This site asks a binder to solve two problems at once. Its middle is greasy, with exposed tryptophans beside a phenylalanine and aliphatic side chains, and it rewards oil against oil. Around that patch sit several arginines and a few acids, which want partners of opposite charge and punish partners of the same charge. The binder is a nanobody, which meets the site with its three loops, CDR1, CDR2 and CDR3.

The target is a YdhG-like domain-containing protein from Conyzicola, perhaps one domain of it. Nothing here was tested at the bench: the structures are computed, and every effect on binding is a model's prediction.

Target sequence: MDGAAAVDAYMAELDHPFSAEVQTVREYILAAHPLVTERIKWKSPSFHVGPDDLGAFELRPTEFLRLILVFPNGLVDDPTGLMRGTWADRRELRFTSAEDVADKRFALQHVVRDWVALL

Starting nanobody, numbered sequentially along the chain: QVQLVESGGGLVQAGGSLRLSCAASGRTDDIEIVGWFRQAPGKEREFVAAIRWRSGSTYYADSVKGRFTISRDNAKNTVYLQMNSLKPEDTAVYYCAAAEFPSLGTRVEDYDYWGQGTQVTVSS

Folding the sequences together gives this model.
Amino acid sequence: MDGAAAVDAYMAELDHPFSAEVQTVREYILAAHPLVTERIKWKSPSFHVGPDDLGAFELRPTEFLRLILVFPNGLVDDPTGLMRGTWADRRELRFTSAEDVADKRFALQHVVRDWVALL
Amino acid sequence: QVQLVESGGGLVQAGGSLRLSCAASGRTDDIEIVGWFRQAPGKEREFVAAIRWRSGSTYYADSVKGRFTISRDNAKNTVYLQMNSLKPEDTAVYYCAAAEFPSLGTRVEDYDYWGQGTQVTVSS
């Protein structure tokens, strides 16, 4: 199945307070770099470049939109403090509103482009 | 469909050591992270340590860093927690947990599967 079609089917069935914001963040990630593609992995909308996973939405929390990014080739700069956590190889992003998603667009897309540059 | 069984708990004097084991069985191929949590009487379950199943990368709570070491033996599908320099405040039921999602792994909510727990008691 086409990865985009599988994610579309997932989104059509999604019952989450931030489902519209999931779609927006998804679009931002895919637009950040042409090599980034999407699929369903871990029962969630996820993003990757070839065999390398970029991350996935983690949608069990309903108080915010949660995205987990993984960094198999090293962390990237985060000057605006977009990302949470202290693991060597992964971070959490949280989004709390449509406005918050829009405010974080540049920082998110920069992280994705830097992630791809390290491949 | 992952089962986790903890063992290795017991009574030990302050300054002593214990090694806990967490044996995983069932559909273990998709495990991404295994963690240890503990719960003292009257307190919430708190994070202790975690290890990434494939990479072996580790992370520790500040209260145990330098004293506890998490490790794994993939041939036996077993994760270990070596606890050194034990203190009375380490007394708790210790729980092993596992998840398939590549979360941060520091919160109870990050885990899908839980063991029954093993008691660790540290006397002064």
């Amino acid at each position: 199945m086409d990865g985009a079609a599988a994610v579309d089917a997932y989104m059509a069935e999604l019952d989450h307070p931030f489902s519209a914001e999931v779609q927006t963040v998804r679009e931002y990630i895919l637009a950040a770099h042409p090599l980034v593609t999407e699929r369903i992995k871990w029962k969630s909308p996820s993003f990757h470049v070839g065999p390398d996973d970029l991350g996935a939405f983690e949608l069990r929390p309903t108080e915010f939109l949660r995205l987990i990014l993984v960094f198999p080739n090293g962390l990237v700069d985060d000057p605006t403090g977009l990302m949470r956590g202290t693991w060597a190889d992964r971070r959490e992003l949280r989004f709390t509103s449509a406005e918050d998603v829009a405010d974080k667009r540049f920082a998110l897309q920069h992280v994705v482009r830097d992630w791809v540059a390290l491949l | 469909q992952v089962q986790l069984v903890e063992s290795g708990g017991g009574l030990v004097q302050a300054g002593g050591s214990l090694r806990l084991s967490c044996a995983a069985s069932g559909r273990t191929d998709d495990i991404e992270i295994v963690g240890w949590f503990r719960q003292a009487p009257g307190k919430e379950r708190e994070f202790v340590a975690a290890i990434r199943w494939r990479s072996g990368s580790t992370y520790y709570a500040d209260s145990v860093k330098g004293r506890f070491t998490i490790s794994r033996d993939n041939a036996k599908n077993t994760v270990y927690l070596q606890m050194n320099s034990l203190k009375p405040e380490d007394t708790a039921v210790y729980y092993c947990a596992a998840a398939e999602f590549p979360s941060l792994g520091t919160r109870v909510e990050d885990y899908d599967y839980w063991g029954q727990g093993t008691q660790v008691t540290v006397s002064s």

Each design below changes the parent, meaning the best design so far.

### Ser103Lys

Ser103 sits in CDR3, where it only grazes the target's Ile68 and Arg90. Would Ser103Lys likely compromise the hold of the binder on the target? Yes, the model expects a weaker hold, and the parent stays. The lysine's placement is too uncertain to read contacts from. A likely reason is that a charged side chain suits neither greasy Ile68 nor the arginines nearby.

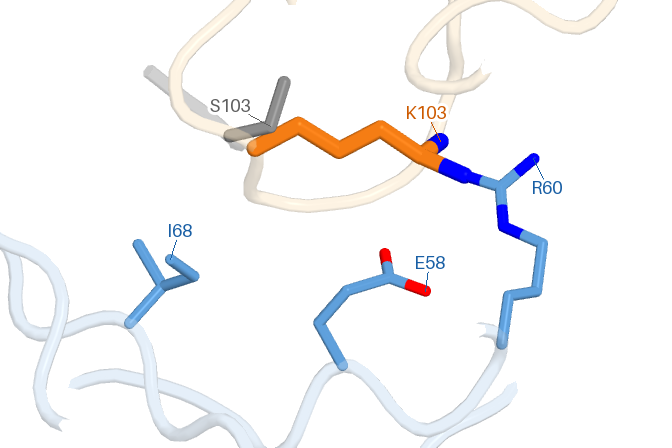
Ser103Lys near the target's Glu58, Arg60 and Ile68, with the old side chain gray, the new one orange and the target blue. Here and below, any dashes link polar atoms that lie close in one sampled model; the text goes by what most predictions agree on, which may be fewer bonds.

### Glu32Tyr/Glu109Val

In CDR1, Glu32 hydrogen-bonds to the target's Trp42; in CDR3, Glu109 lightly touches the target's Arg60. Does Glu32Tyr/Glu109Val make a better or a worse binder? A worse one, by prediction, so neither substitution is kept. The model doesn't settle on a position for either new side chain. Two negative charges vanish from a site rich in arginine, which probably costs something, though the pair can't say which matters more.

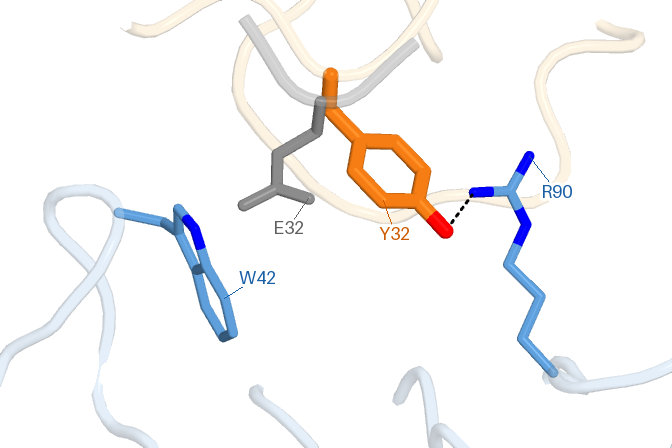
Glu32Tyr beside the target's Trp42 and Arg90.

### Asp110Ser/Asp112Gln

These two CDR3 acids each hold a salt bridge, Asp110 with the target's Arg66 and Asp112 with its Arg60. Does Asp110Ser/Asp112Gln undermine what the parent already does well? Yes, the model predicts that it does, and the parent is unchanged. The new contacts can't be read reliably. Serine and glutamine are both uncharged, so neither can form a salt bridge, and that is the probable cause.

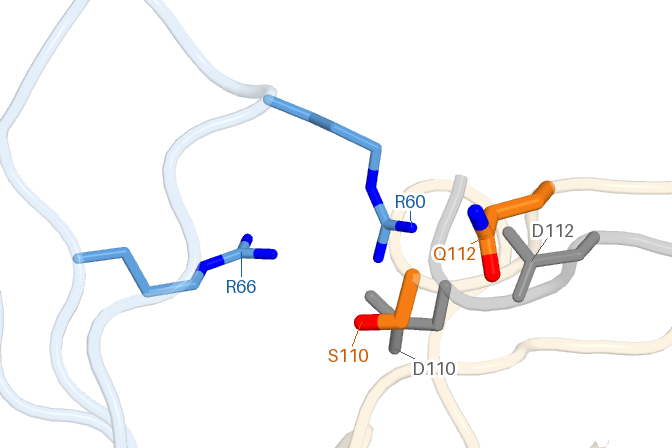
Asp110Ser and Asp112Gln facing the target's Arg60 and Arg66.

### Phe101Leu

Phe101, in CDR3, lies against the target's Trp42, Ala56, Phe57, Glu58 and Ile68. What does Phe101Leu do to the interaction? It loosens it, according to the model, and the phenylalanine stays. Leucine's exact resting place is unclear. It is still greasy, but it is smaller and has no aromatic ring, so it probably covers this patch less well.

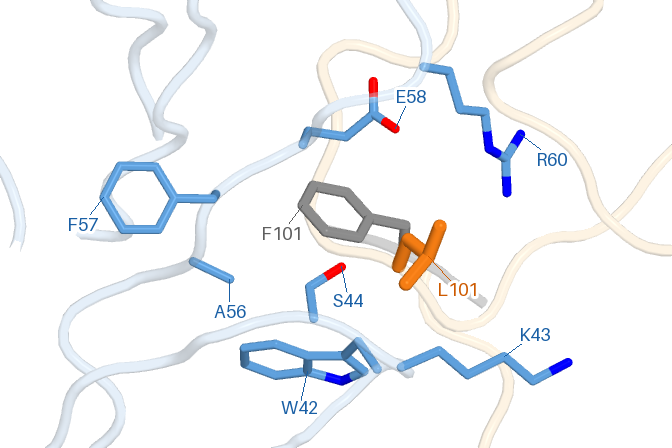
Phe101Leu among the target's Trp42, Lys43, Ser44, Ala56, Phe57, Glu58 and Arg60.

### Ile33Ser/Arg54Ser

Ile33, in CDR1, packs against the target's Trp87, while Arg54, in CDR2, has no lasting contact. Does Ile33Ser/Arg54Ser help, hurt or do neither? It helps, by prediction, and both serines carry forward in a new parent.

Neither serine holds the target itself. Elsewhere, the binder's Arg52 now packs on Val70, Ser57 hydrogen-bonds to Asp89, and Glu100 forms a salt bridge with Lys43. In exchange, Phe101 loses Ala56 and Ile68, and Pro102 loses its backbone hydrogen bond to Arg90. The new polar contacts may outweigh those losses, but credit can't be split between the two serines.

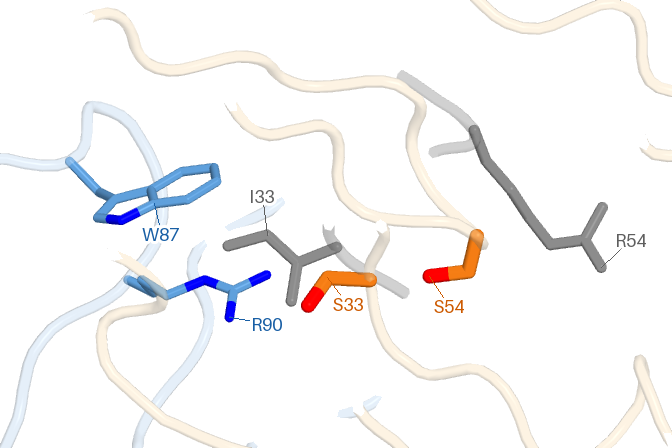
Ile33Ser and Arg54Ser near the target's Trp87 and Arg90.

### Asp30Ser

Asp30, in CDR1, makes only slight contact with the target's Trp42. Would Asp30Ser likely compromise the hold on the target? Yes, the predicted hold is weaker, and the aspartate stays. Serine finds no lasting contact. So little was touching before that the contacts don't really explain the result.

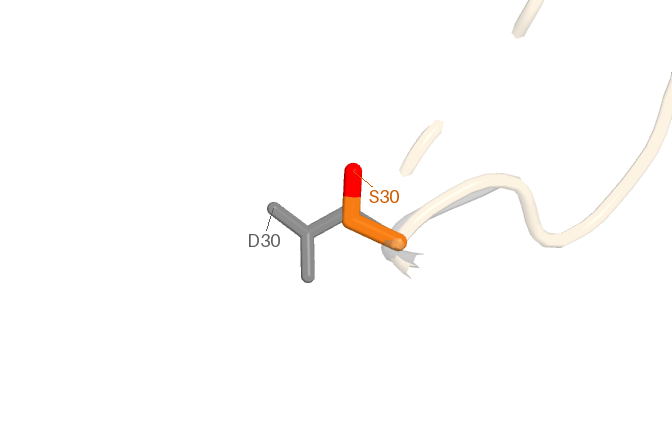
Asp30Ser, with the old binder laid onto the new pose and no target residue close enough to be drawn.

### Ala50Glu/Ser57Asp

Both positions are in CDR2. Ala50 packs on the target's Trp87, and Ser57 hydrogen-bonds to its Asp89. Does Ala50Glu/Ser57Asp give a better or a worse binder? A worse one, the model predicts, and the parent stands. The modelled positions of the new acids aren't dependable. Asp57 would bring a negative charge toward negative Asp89, a plausible source of trouble, though Glu50 may share the blame.

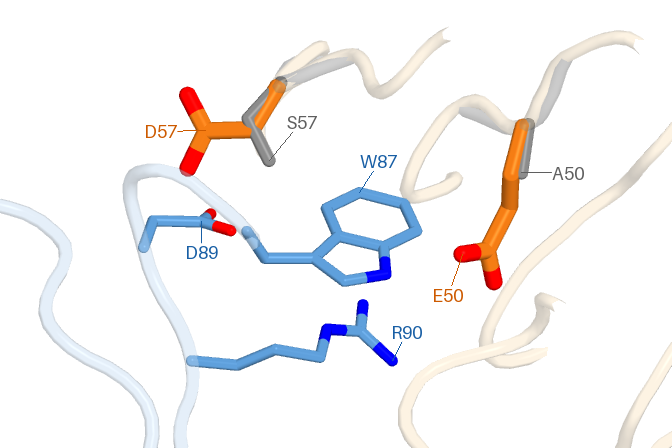
Ala50Glu and Ser57Asp by the target's Trp87, Asp89 and Arg90, with the variant laid onto the earlier design's pose.

### Tyr59Phe/Leu104Arg

Tyr59, in CDR2, hydrogen-bonds to the target's Thr86 and packs on Thr86 and Trp87. Leu104, in CDR3, packs on Gly85, Arg91 and Glu92, and its backbone hydrogen-bonds to Trp87. Does Tyr59Phe/Leu104Arg undermine the parent's strengths? Yes, and severely, by the model's estimate; neither substitution is kept. No trustworthy new contacts emerge. Arg104 probably meets repulsion from the arginines clustered here, and phenylalanine lacks tyrosine's hydroxyl, but the two effects can't be separated.

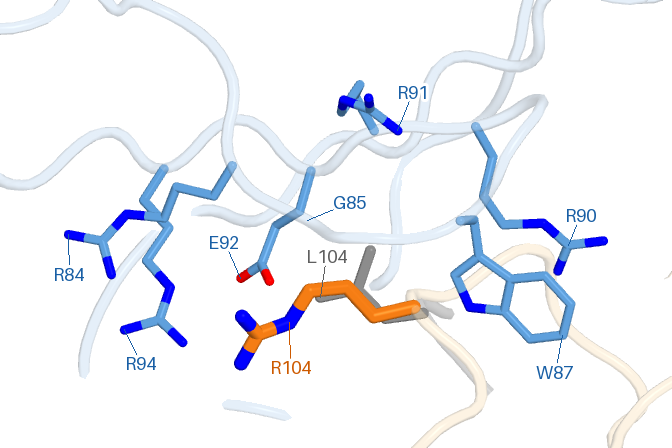
Leu104Arg among the target's Arg84, Gly85, Trp87, Arg90, Arg91, Glu92 and Arg94.

### Ser57Asn/Asp112Asn

Ser57 hydrogen-bonds to the target's Asp89, and Asp112 holds its salt bridge with Arg60. What does Ser57Asn/Asp112Asn do to the interaction? It is predicted to loosen it, so the parent is kept. Asn57 keeps the hydrogen bond and also packs on Asp89, but Asn112 merely brushes Arg60, and Tyr59 no longer packs on Thr86. The lost charge at 112 is the likelier culprit, though not a proven one.

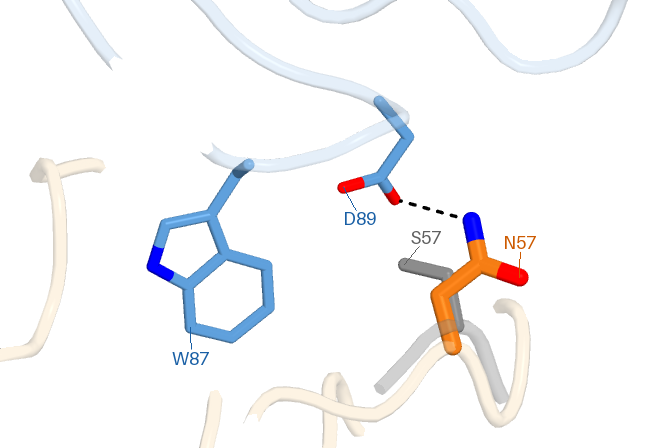
Ser57Asn beside the target's Trp87 and Asp89.

### Ser33Lys/Ile51Thr

Ser33 has no lasting contact, and Ile51, in CDR2, only skims the target's Trp87. Does Ser33Lys/Ile51Thr help, hurt or do neither? It hurts badly, by prediction, and the parent remains. Neither new side chain can be placed with assurance. A positive lysine near the target's Arg90 is a reasonable suspect, with threonine's part unknown.

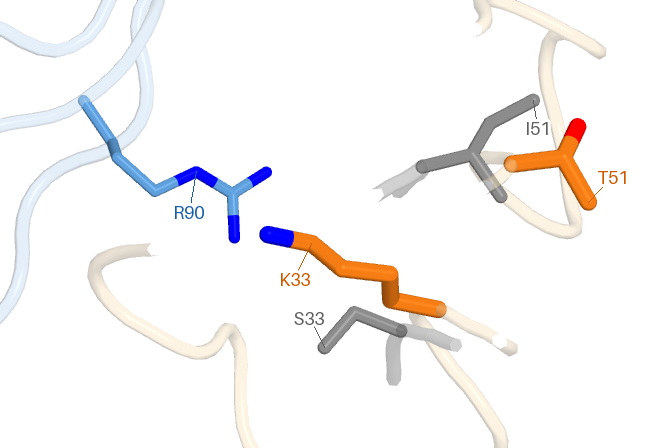
Ser33Lys and Ile51Thr near the target's Arg90.

### Trp53Leu

Trp53, in CDR2, has no lasting contact with the target. Would Trp53Leu likely compromise the binder's hold? Yes, a weaker hold is expected, and the tryptophan stays. Leucine's position is uncertain too, and the contacts offer no explanation.

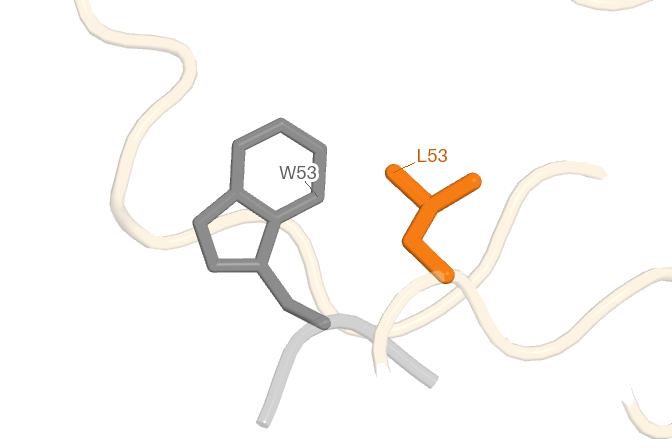
Trp53Leu, with no target residue close enough to be drawn.

### Glu32Gln

In this parent, Glu32 packs on the target's Trp42 and forms a salt bridge with Arg90. Is the Glu32Gln design a better or a worse binder? A much worse one, the model predicts, and the glutamate is retained. Glutamine's own contacts can't be trusted. It is close to glutamate in size but carries no charge, so losing the salt bridge is the natural inference.

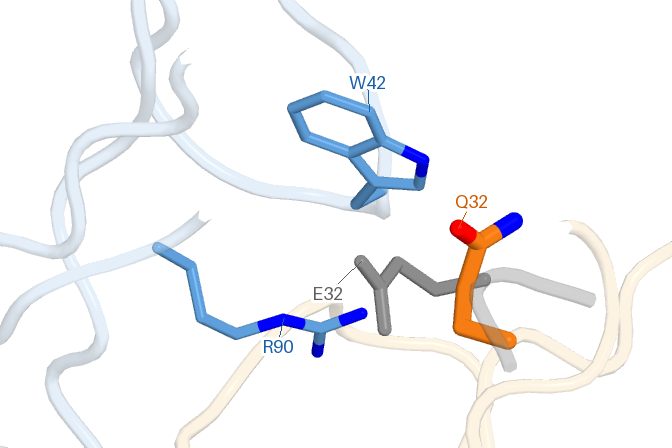
Glu32Gln between the target's Trp42 and Arg90.

### Arg52Ser

Arg52, in CDR2, packs on the target's Val70 and Arg90, with its positive charge close to that of Arg90. Does Arg52Ser undermine what the parent does well? No, it is predicted to build on it, and Ser52 joins the new parent.

Ser52 hardly meets Arg90, and the whole pose shifts. Glu32 trades its salt bridge with Arg90 for a hydrogen bond to Trp42. Phe101 regains Ala56 and Phe57 but leaves Lys43, and Ala50 leaves Trp87. Relief from the clash of like charges probably helps.

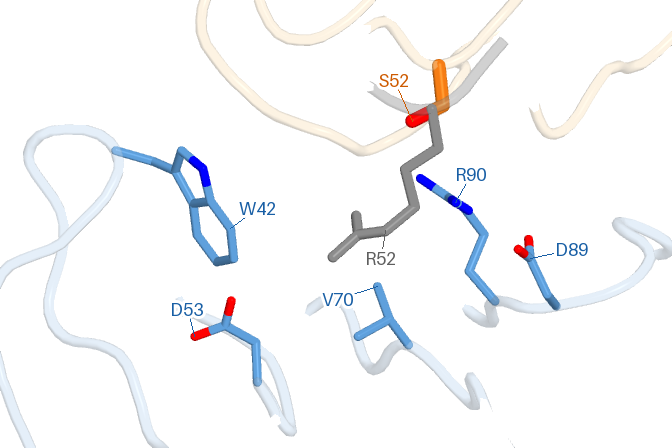
Arg52Ser near the target's Trp42, Asp53, Val70, Asp89 and Arg90.

### Ser55Asn/Ser103Leu

Ser55, in CDR2, just reaches the target's Asp89 and Arg90, while Ser103 now packs on Ile68. What does Ser55Asn/Ser103Leu do to the interaction? It tightens it, by prediction, and both substitutions carry forward. Asn55 hydrogen-bonds to Asp89, and Leu103 packs on both Ile68 and Trp87. A polar partner for an acid and a greasy one for a greasy pocket both make sense, but the gain belongs to the pair.

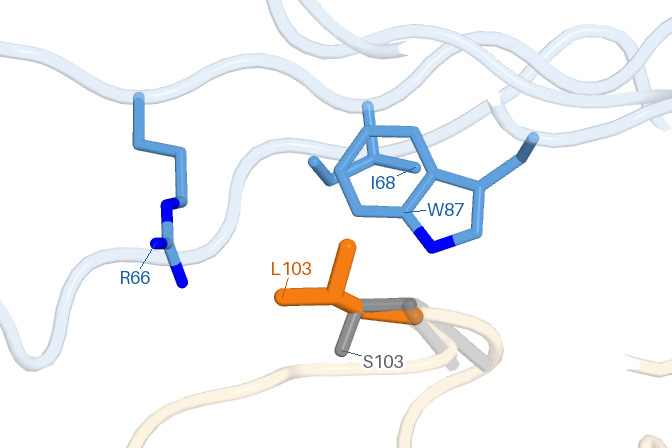
Ser103Leu against the target's Arg66, Ile68 and Trp87.

### Phe101Tyr/Leu104Gly

Phe101 covers the target's Trp42, Ala56, Phe57, Glu58 and Ile68. Leu104 packs on Trp87 and Arg90, with a backbone hydrogen bond to Trp87. Does Phe101Tyr/Leu104Gly help, hurt or do neither? It hurts a great deal, the model predicts, and the parent holds its place.

Tyr101's side chain hydrogen-bonds to the backbone of Trp42 and packs on Trp42, Glu58 and Arg60, but leaves Ala56, Phe57 and Ile68. Gly104 scarcely touches Trp87 or Arg90, and Leu103 loses Trp87. New contacts from Ala50 to Trp87 and Ser52 to Arg90 don't seem to compensate for the greasy contact lost.

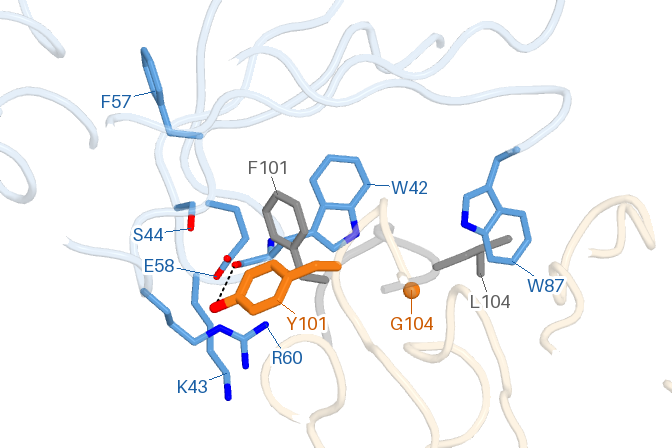
Phe101Tyr and Leu104Gly by the target's Trp42, Lys43, Ser44, Phe57, Glu58, Arg60 and Trp87.

### Tyr59Phe/Phe101Pro

Tyr59 hydrogen-bonds to the target's Thr86 and packs on Thr86 and Trp87; Phe101 fills the same greasy patch as before. Would Tyr59Phe/Phe101Pro likely compromise the hold? Yes, heavily, by prediction, so the parent stays. Phe59 keeps the packing but not the hydrogen bond, and Pro101 keeps only Trp42. Glu32 regains its salt bridge with Arg90 but loses Trp42, and Ser57 loses Asp89. Proline's small, ringless-aromatic surface probably can't stand in for phenylalanine, though Phe59 may add to the damage.

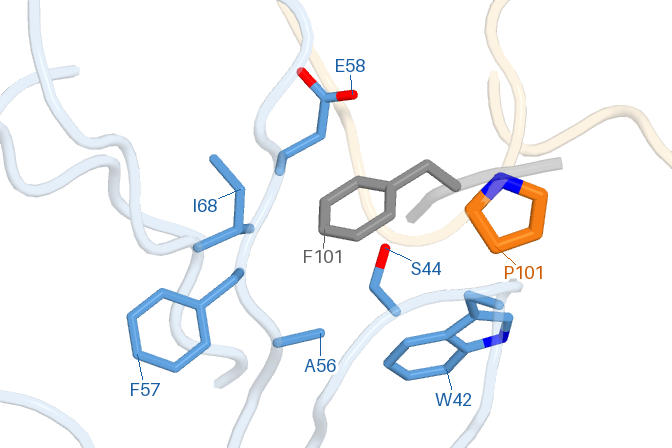
Phe101Pro facing the target's Trp42, Ser44, Ala56, Phe57, Glu58 and Ile68.

### Leu104Ile

Leu104 packs on the target's Trp87 and Arg90, and its backbone hydrogen-bonds to Trp87. Does Leu104Ile make a better or a worse binder? A far worse one, the model predicts, and the leucine stays. Ile104 still packs on Trp87 but loses both Arg90 and the backbone hydrogen bond. Greasiness is matched here, so the different branching presumably disturbs the fit.

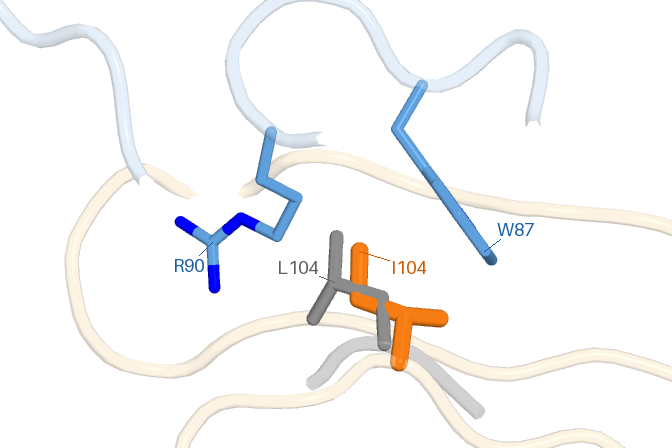
Leu104Ile beside the target's Trp87 and Arg90.

### The design that stands

The best design carries Ile33Ser, Arg52Ser, Arg54Ser, Ser55Asn and Ser103Leu. It is predicted to bind far better than the starting nanobody, and the model is confident of its interface.

Final nanobody: QVQLVESGGGLVQAGGSLRLSCAASGRTDDIESVGWFRQAPGKEREFVAAISWSNGSTYYADSVKGRFTISRDNAKNTVYLQMNSLKPEDTAVYYCAAAEFPLLGTRVEDYDYWGQGTQVTVSS

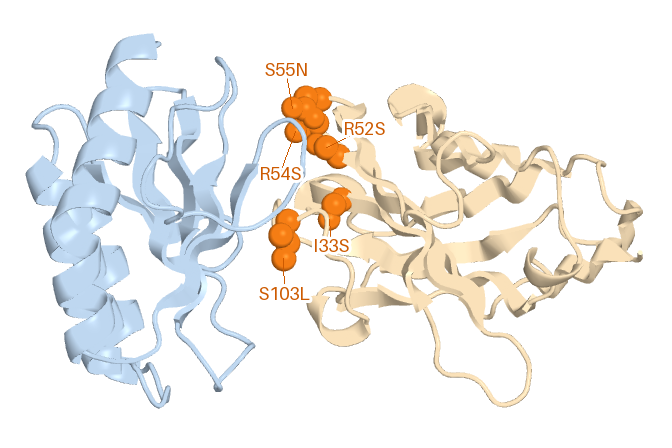
The whole final complex, with the target pale blue, the binder pale orange and the side chains that differ from the start shown as orange spheres.

### What this target wants from a binder

The predictions favor a greasy CDR3 center with exact shapes. Position 101 wants phenylalanine: leucine alone is worse, and tyrosine and proline fail in pairs. Position 104 wants leucine, since even isoleucine alone is far worse. Position 103 seems to like leucine, though that gain was shared with Asn55, and it disfavors lysine.

Around that center, charge should be complementary. Glu32 looks essential as an acid, and Asp110 and Asp112 appear to earn their places opposite Arg66 and Arg60, though they were only changed in company. Extra positive charge near the target's arginines is best avoided: serine beats arginine at 52, and lysine at 33 and arginine at 104 both appear in poor pairs.

In CDR2, small polar side chains at 55 and 57 suit Asp89, with serine the safest choice at 57, and Tyr59 is worth keeping for its hydroxyl, though both lessons rest on paired changes. Asp30 and Trp53 also look worth keeping, for reasons the contacts don't reveal.